# Editing a nanobody against ribosomal protein bS20

The surface this nanobody covers is mostly helical, with hydrophobic side chains set among many arginines and lysines. It belongs to small ribosomal subunit protein bS20 from Bacteria division WOR-3.

Target sequence: MLAKKSISSLKRERQNKRRRVRNRSRRAALKTALKRFQTVKSKAEAEKLLDDVQSTIDRSARHNIIHRNTARRLKSRIAREVAQLH

Starting nanobody: QVQLQESGGGLVQAGGSLRLSCAASGRVITIYKMGWFRQAPGKEREFVAAVDLIIGSTYYADSVKGRFTISRDNAKNTVFLQMNSLKPEDTAVYYCAGPLVPENPDFTSDVDYWGKGTQVTVSS

The predicted pose of the binder on its target:
């Protein structure tokens, strides 16, 4: 059941743990950016956040946190919502 | 804030059908994927189905594939769960949930918004 692990196997396990922690952090960053954008009510405030939220969405797609098609269409939805604000 | 409201639960005989609805209200930009979970008495909450509100991709738990269909109405920010060929083991409280992070639908701790739940009871 518990086998003696090689040095390369232990290194792989540490790398996998770091990857899982990094991915959780990336999911949290996407969630935070979307929530910040959701709470603004004026066009001026939304425009100030637009670059940051779109960059976070792109980064999330690059790291496979979301599918690239989801990212592309989510950015279009956000840009449309900014255009409709006053 | 986003609010999720389920409806459509009830009592039905085995082999019957029900359609659940979940309406998302408020500014729903953070809800890009929604889904359904269920919890039977004494059991863990389990994933049932999810839909990506942006691209339309759907996912189902193996126990419901072929019997349940998730769909959406983007004009009203509403998702539906059509439940056919119901079995007694489908008896549970069904919860609407979002956002689901698309790559990890099983992590309930990542869900920001849960509905209050709607009871589905399937009698023999």
């Amino acid at each position: 059941m518990l086998a003696k692990k090689s040095i390369s196997s232990l290194k792989r396990e540490r790398q996998n743990k770091r990857r899982r922690v990094r991915n959780r952090s990336r999911r949290a960053a996407l969630k935070t950016a979307l929530k910040r954008f959701q709470t603004v009510k004026s066009k001026a405030e939304a425009e100030k956040l637009l670059d940051d939220v779109q960059s976070t969405i792109d980064r999330s797609a690059r790291h496979n946190i979301i599918h690239r098609n989801t990212a592309r269409r989510l950015k279009s939805r956000i840009a449309r919502e900014v255009a409709q604000l006053h | 804030q986003v609010q999720l409201q389920e409806s459509g639960g009830g009592l039905v005989q085995a082999g019957g059908s029900l359609r659940l609805s979940c309406a998302a209200s408020g500014r729903v930009i953070t809800i890009y994927k929604m889904g359904w979970f269920r919890q039977a008495p004494g059991k863990e909450r389990e994933f049932v189905a999810a839909v990506d509100l942006i691209i339309g991709s759907t996912y189902y738990a193996d126990s419901v594939k072929g019997r349940f269909t998730i769909s959406r109405d983007n004009a009203k920010n509403t998702v539906f769960l059509q439940m056919n060929s119901l079995k007694p083991e489908d008896t549970a409280v069904y919860y609407c949930a979002g956002p689901l992070v698309p790559e990890n639908p099983d992590f309930t701790s990542d869900v920001d918004y849960w509905g209050k739940g709607t009871q589905v009871t399937v009698s023999s």

Every structure and binding effect described here is a computational prediction, not a measurement. Numbering runs sequentially along each chain, without an antibody scheme. Each round edits the parent sequence, meaning the best binder so far.

## Round 1: V28I + I29V

With V28I + I29V, the binder is predicted to hold the target more firmly. The starting design has no reliable placement, but this variant does. In CDR1, Val29 rests against target Phe37, Arg77, Ile78 and Glu81, and its backbone hydrogen-bonds to Arg77. Binder Ile28 only grazes target Gln38 and Arg77. The smaller valine may fit its surroundings better, though the edits are not tested separately. Both carry forward.

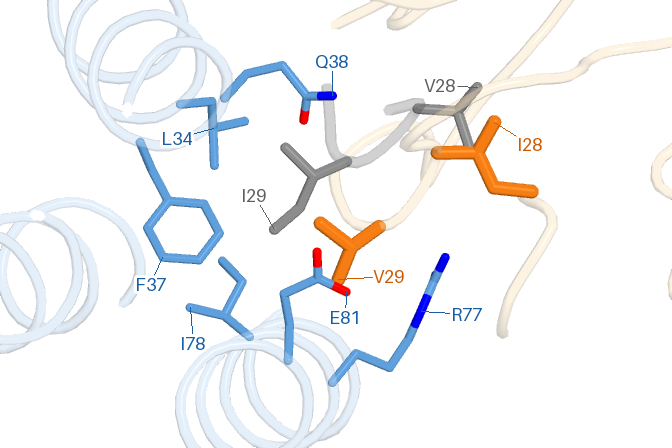
V28I and I29V appear with old side chains gray, new ones orange, and target residues including Phe37, Arg77 and Ile78 blue. Only one of the repeated predictions is pictured each time, with dashes for its possible hydrogen bonds; some don't hold up in repeat predictions, and the text doesn't count them.

## Round 2: I54W + F107I + Y113P

For I54W + F107I + Y113P, predicted affinity falls far below that of the parent sequence. Beforehand, Ile54 in CDR2 lies against target Thr70 and Arg73. In CDR3, Phe107 meets target Arg24 and Arg27, while Tyr113 brushes target Gln38. The variant cannot be placed reliably and is dropped. Tryptophan's bulk or proline's backbone constraint could be responsible.

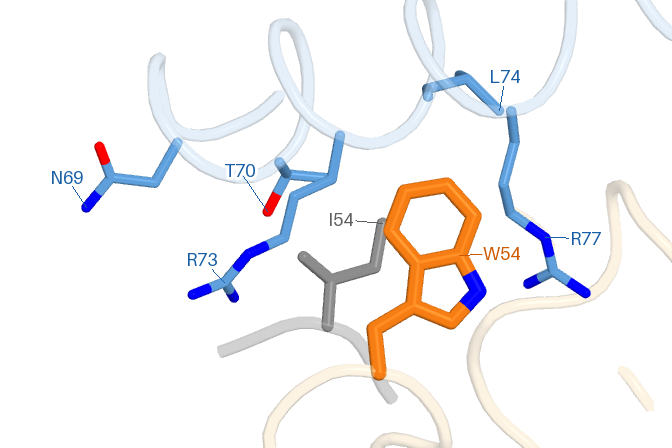
I54W is shown with target Asn69, Thr70, Arg73, Leu74 and Arg77.

## Round 3: Y32L + P102Y + D110M + D112A

Following Y32L + P102Y + D110M + D112A, the nanobody is expected to bind much less tightly. The original Tyr32 in CDR1 covers target Ile66, Thr70 and Leu74. In CDR3, Pro102 touches target Arg27, while Asp110 and Asp112 form salt bridges to target Arg27 and Lys31, respectively. No dependable complex emerges afterward. Removing acids from beside a basic helix plausibly contributes, and the edits are discarded.

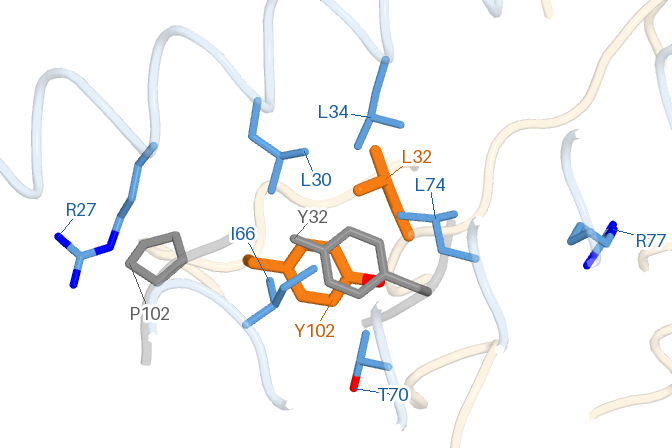
Y32L and P102Y are shown with target Arg27, Ile66, Thr70 and Leu74.

## Round 4: R27K + D52Y + P102A

Once R27K + D52Y + P102A is introduced, the modelled interaction weakens sharply. The binder's own Arg27, in CDR1, normally pairs with target Glu81 and hydrogen-bonds to the backbone of target Gln38 and Val40. Asp52 in CDR2 hydrogen-bonds to target Thr70, and binder Pro102 meets target Arg27. Lysine keeps the charge but lacks arginine's broad hydrogen-bonding group. With the variant's position uncertain, the cause stays open, and the parent sequence stands.

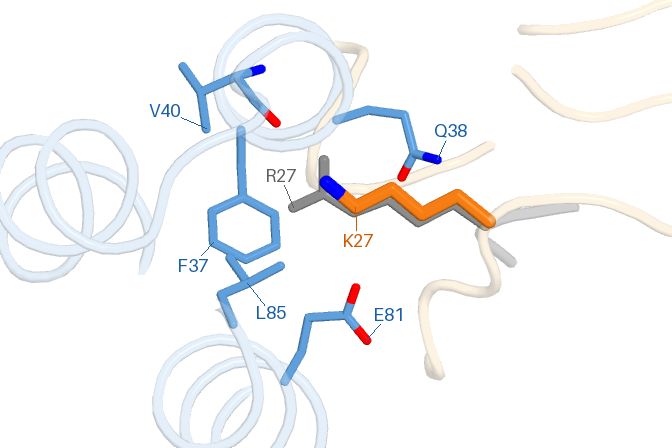
R27K, laid onto the earlier design's pose, is shown with target Gln38, Val40 and Glu81.

## Round 5: I28D + V29T

If I28D + V29T goes ahead, the parent sequence is predicted to remain by far the better binder. Threonine resembles valine in shape but brings a hydroxyl to a position facing target Phe37 and Ile78. Aspartate puts a charge at lightly engaged binder position 28, possibly repelling target Glu81. Either could explain why no convincing arrangement is found. Neither is kept.

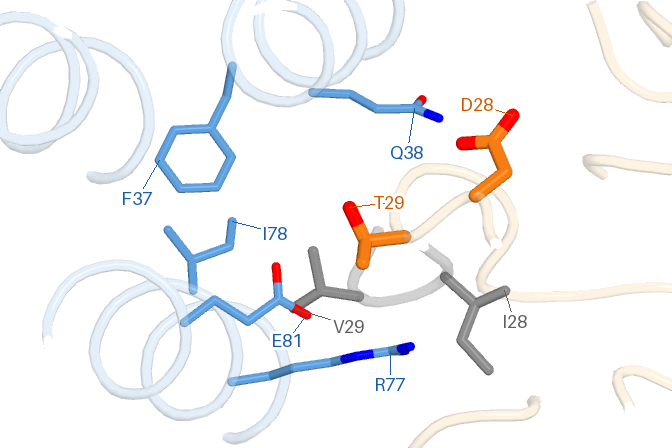
I28D and V29T are shown with target Phe37, Arg77, Ile78 and Glu81.

## Round 6: V29A + V101I

With V29A + V101I, the binder's computed hold on the target is firmer. Binder Ala29 still lies against target Arg77, Ile78 and Glu81, while neighbouring Thr30 takes over its contact with target Phe37. The backbones of binder residues 28 and 29 gain hydrogen bonds to target Glu81, suggesting that a smaller side chain lets the loop settle closer. In CDR3, Ile101 touches target Arg27 and Leu30 just as valine does. Both edits enter the parent sequence.

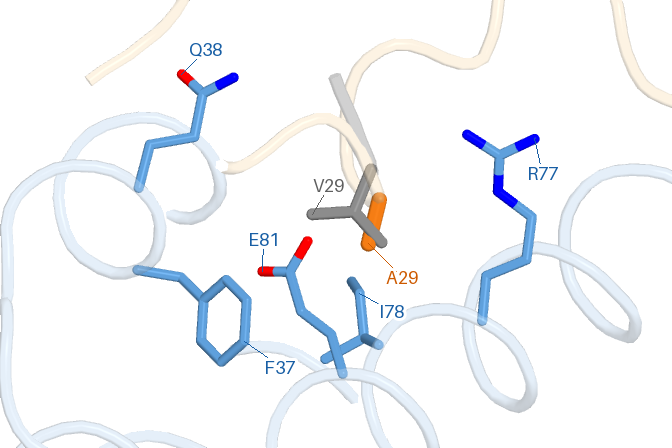
V29A is shown with target Phe37, Arg77, Ile78 and Glu81.

## Round 7: R27K + Y32S

R27K + Y32S leaves predicted affinity greatly diminished. Binder Lys27 still reaches the backbone of target Val40 but lacks arginine's salt bridge to Glu81. Binder Ser32 makes no lasting contact, whereas tyrosine spans target Leu34, Ile66, Thr70 and Leu74. Losing the ion pair and uncovering this largely hydrophobic patch are both plausible costs. The edits are dropped.

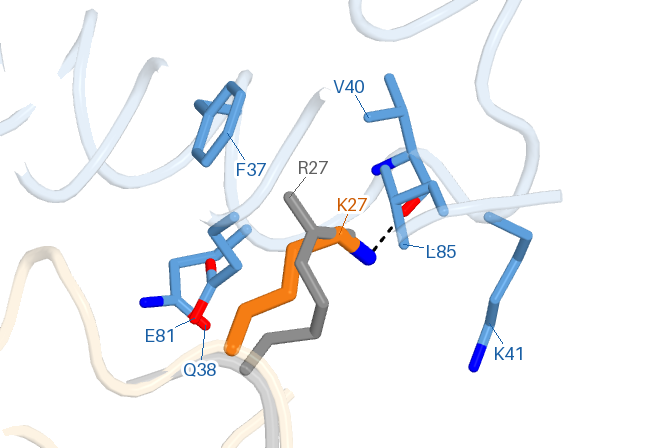
R27K is shown with target Phe37, Gln38, Val40, Glu81 and Leu85.

## Round 8: I55G + I101E + E103R

Following I55G + I101E + E103R, the nanobody is predicted to bind less tightly. Gly55 in CDR2 gives up isoleucine's packing against target His67 and Asn69, and binder Glu101 loses touch with target Arg27 and Leu30. CDR3 position 103 has no steady partner before or after. Lost packing may account for the decline, along with the vanished hydrogen bond from binder Asp52 to target Thr70. The parent sequence stays.

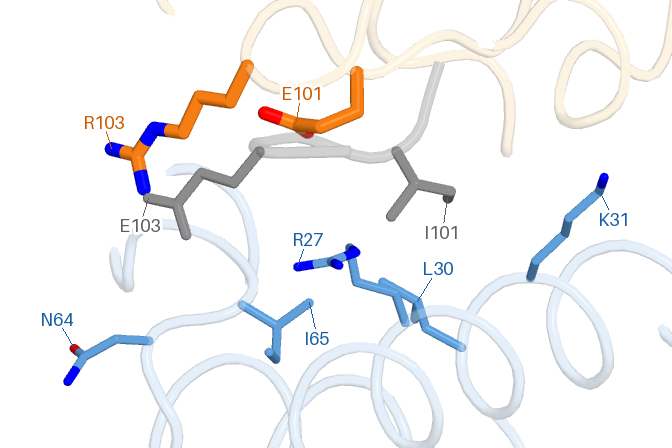
I101E and E103R are shown with target Arg27, Leu30, Asn64 and Ile65.

## Round 9: I55F + I101L + P102F + D106G

Once I55F + I101L + P102F + D106G is made, the computed interaction weakens greatly. In the parent sequence, Ile55 and Ile101 supply the packing just described, Pro102 skims target Arg27, and Asp106 has no regular partner. The variant has no trustworthy placement and is set aside. Removing a proline and adding a glycine might loosen CDR3, but the contacts cannot identify a cause.

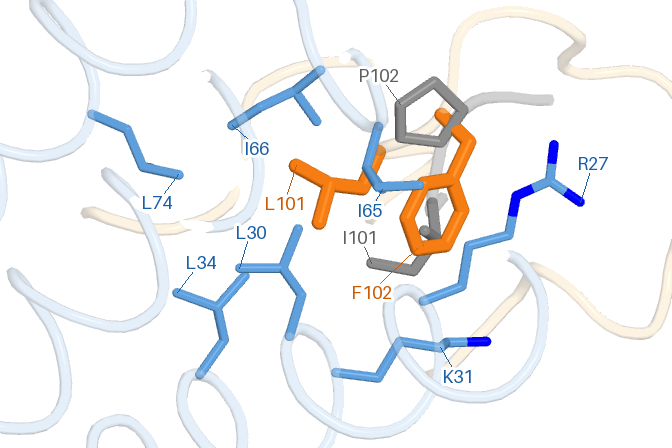
I101L and P102F are shown with target Arg27, Leu30, Lys31 and Ile65.

## Round 10: I28M + N104T

If I28M + N104T is applied, the parent sequence is expected to be the better binder, so it is retained. Binder Met28 keeps the backbone hydrogen bond to target Arg77 but loses the one to Glu81. In CDR3, Thr104 gives up asparagine's contact with target Arg27. Either loss could contribute.

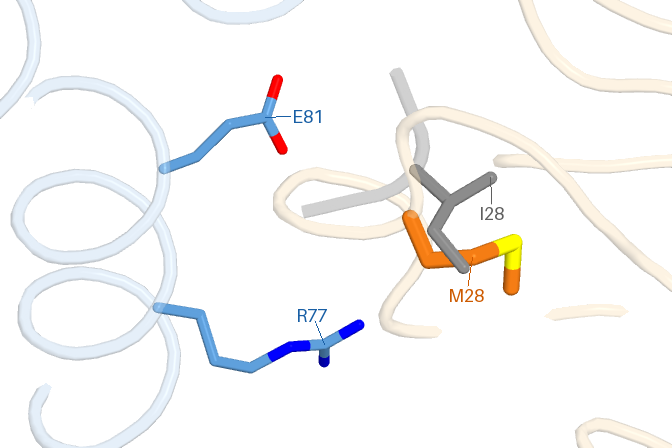
I28M is shown with target Arg77 and Glu81.

## Round 11: R27N + D110Y

With R27N + D110Y, the modelled binder holds the target far less firmly. Short, neutral Asn27 engages target Gln38 but forfeits the salt bridge to Glu81 and the bonds to the backbone of Phe37 and Val40. Binder Ala29 also stops packing against target Arg77 and Ile78, suggesting a wider disturbance of CDR1. Binder Tyr110 meets target Arg27 instead of Lys31. Neither edit carries forward.

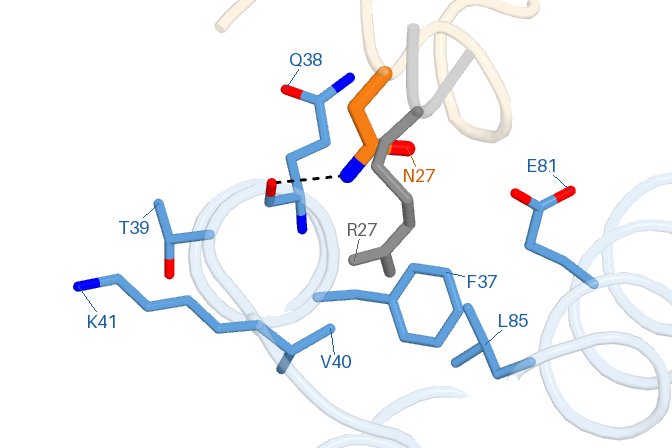
R27N is shown with target Phe37, Gln38, Val40 and Glu81.

## Round 12: R27K + T30I + D52A + D110I

For R27K + T30I + D52A + D110I, computed affinity drops steeply. In the parent sequence, Thr30 nestles against target Leu34, Phe37 and Ile78 while hydrogen-bonding to Gln38, a dual role that isoleucine's side chain cannot fill. The other edits replace the binder's partners for target Glu81, Thr70 and Lys31. No reliable complex is available to separate these effects, and the set is discarded.

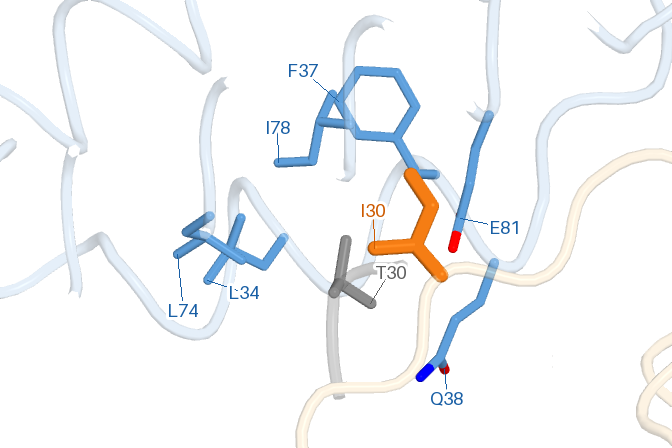
T30I is shown with target Leu34, Phe37, Gln38 and Ile78.

## Round 13: I101V + D110G

Following I101V + D110G, the nanobody is predicted to bind about as tightly as the parent sequence, which stays in place. Binder Val101 keeps target Arg27 and trades Leu30 for Lys31. Binder Gly110 only grazes that lysine, where aspartate packs against it, and binder Glu103 gains contact with target Arg27. The acid at position 110 therefore seems dispensable here.

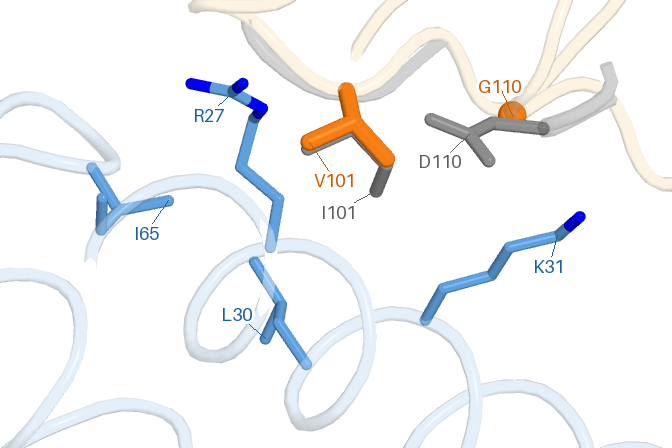
I101V and D110G are shown with target Arg27, Leu30 and Lys31.

## Round 14: Y32Q + I101D

Once Y32Q + I101D is introduced, the predicted interaction weakens. Binder Gln32 merely brushes target Thr70, leaving Leu34, Ile66 and Leu74, while binder Asp101 loses target Arg27 and Leu30. A flexible amide is probably a poor substitute for an aromatic ring on this patch, though the aspartate may share the blame. Both edits are dropped.

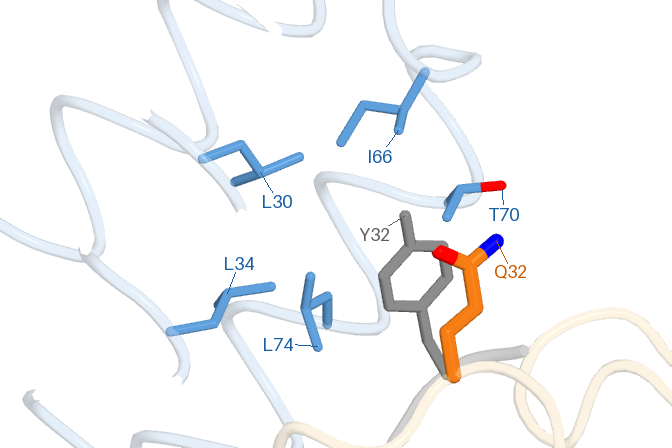
Y32Q is shown with target Leu34, Ile66, Thr70 and Leu74.

## Round 15: I54Y + I55G + I101E + E103R

If I54Y + I55G + I101E + E103R goes ahead, the parent sequence is outperformed in predicted binding. This variant differs from that of round 8 only by I54Y, so tyrosine makes the difference in this background. Like isoleucine, it lies against target Thr70 and Arg73, but it also reaches Asn69 and hydrogen-bonds to Arg77. A ring with a polar tip plausibly suits these arginines.

Binder Gly55 now bonds through its backbone to target Thr70, and binder Glu101 touches target Arg27. Binder Arg103 hydrogen-bonds to the backbone of target Ile65, despite the like charge of target Arg27 nearby. All four edits carry forward.

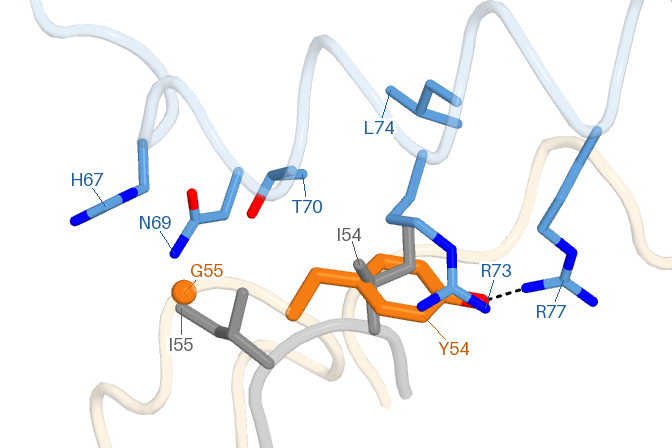
I54Y and I55G are shown with target Asn69, Thr70, Arg73 and Arg77.

## Round 16: K33A + S57G + N104G

With K33A + S57G + N104G, the binder is expected to grip more firmly. Positions 33 in CDR1 and 57 in CDR2 have no lasting target contact before or after, and Gly104 gives up a hydrogen bond to target Arg27. Direct contacts thus do not explain the gain. The loops may readjust, since binder Asp52 gains packing against target Thr70, binder Tyr54 reaches target Leu74, and binder Arg103 bonds to the backbone of target Asn64. The edits are kept.

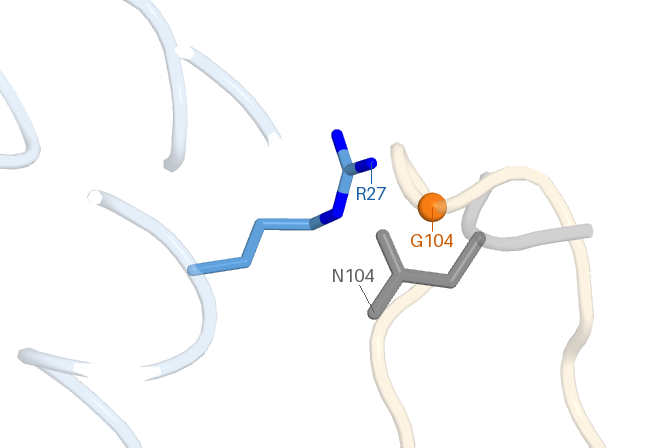
N104G is shown with target Arg27, the old binder laid onto the new pose.

## The resulting design

The round 16 variant is the best overall, with a confidently modelled interface and far better predicted binding than the start.

Final sequence: QVQLQESGGGLVQAGGSLRLSCAASGRIATIYAMGWFRQAPGKEREFVAAVDLYGGGTYYADSVKGRFTISRDNAKNTVFLQMNSLKPEDTAVYYCAGPLEPRGPDFTSDVDYWGKGTQVTVSS

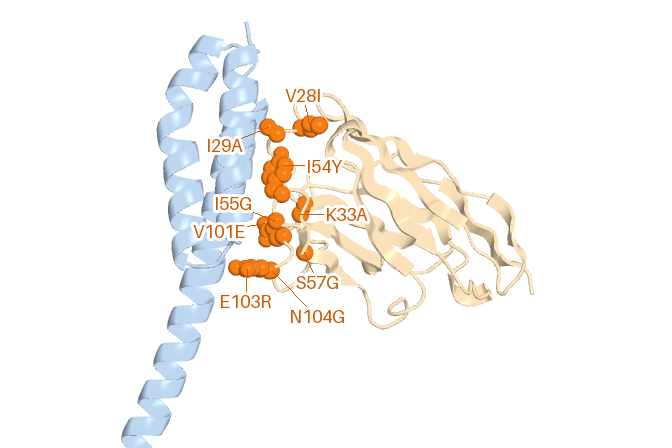
The whole final complex shows the target pale blue, the binder pale orange, and side chains that differ from the start as orange spheres.

## What this target wants from a binder

The predictions favor a closely fitted CDR1. Binder Arg27 pairs with target Glu81 and bonds to the backbone of Phe37 and Val40. A small nonpolar residue at binder position 29 fits against target Arg77 and Ile78. Binder Thr30 combines packing with a hydrogen bond to target Gln38, and the ring of binder Tyr32 covers target Leu34, Ile66 and Leu74.

In CDR2, they favor Asp52 bonding to target Thr70 and Tyr54 lying against target Arg73 and Arg77. Tyr54 has the most direct evidence, while the other preferences are inferred from grouped edits. In CDR3, the favored design places Arg103 on the target's Asn64 to His67 loop and acidic Asp112 beside target Lys31 and Lys35.

The predictions argue against replacing binder Arg27, Tyr32 or Asp52, or making positions 28 and 29 polar together. Bulk alone is a poor guide, since sets that put tryptophan at binder position 54 or an aromatic residue at 102 fare badly.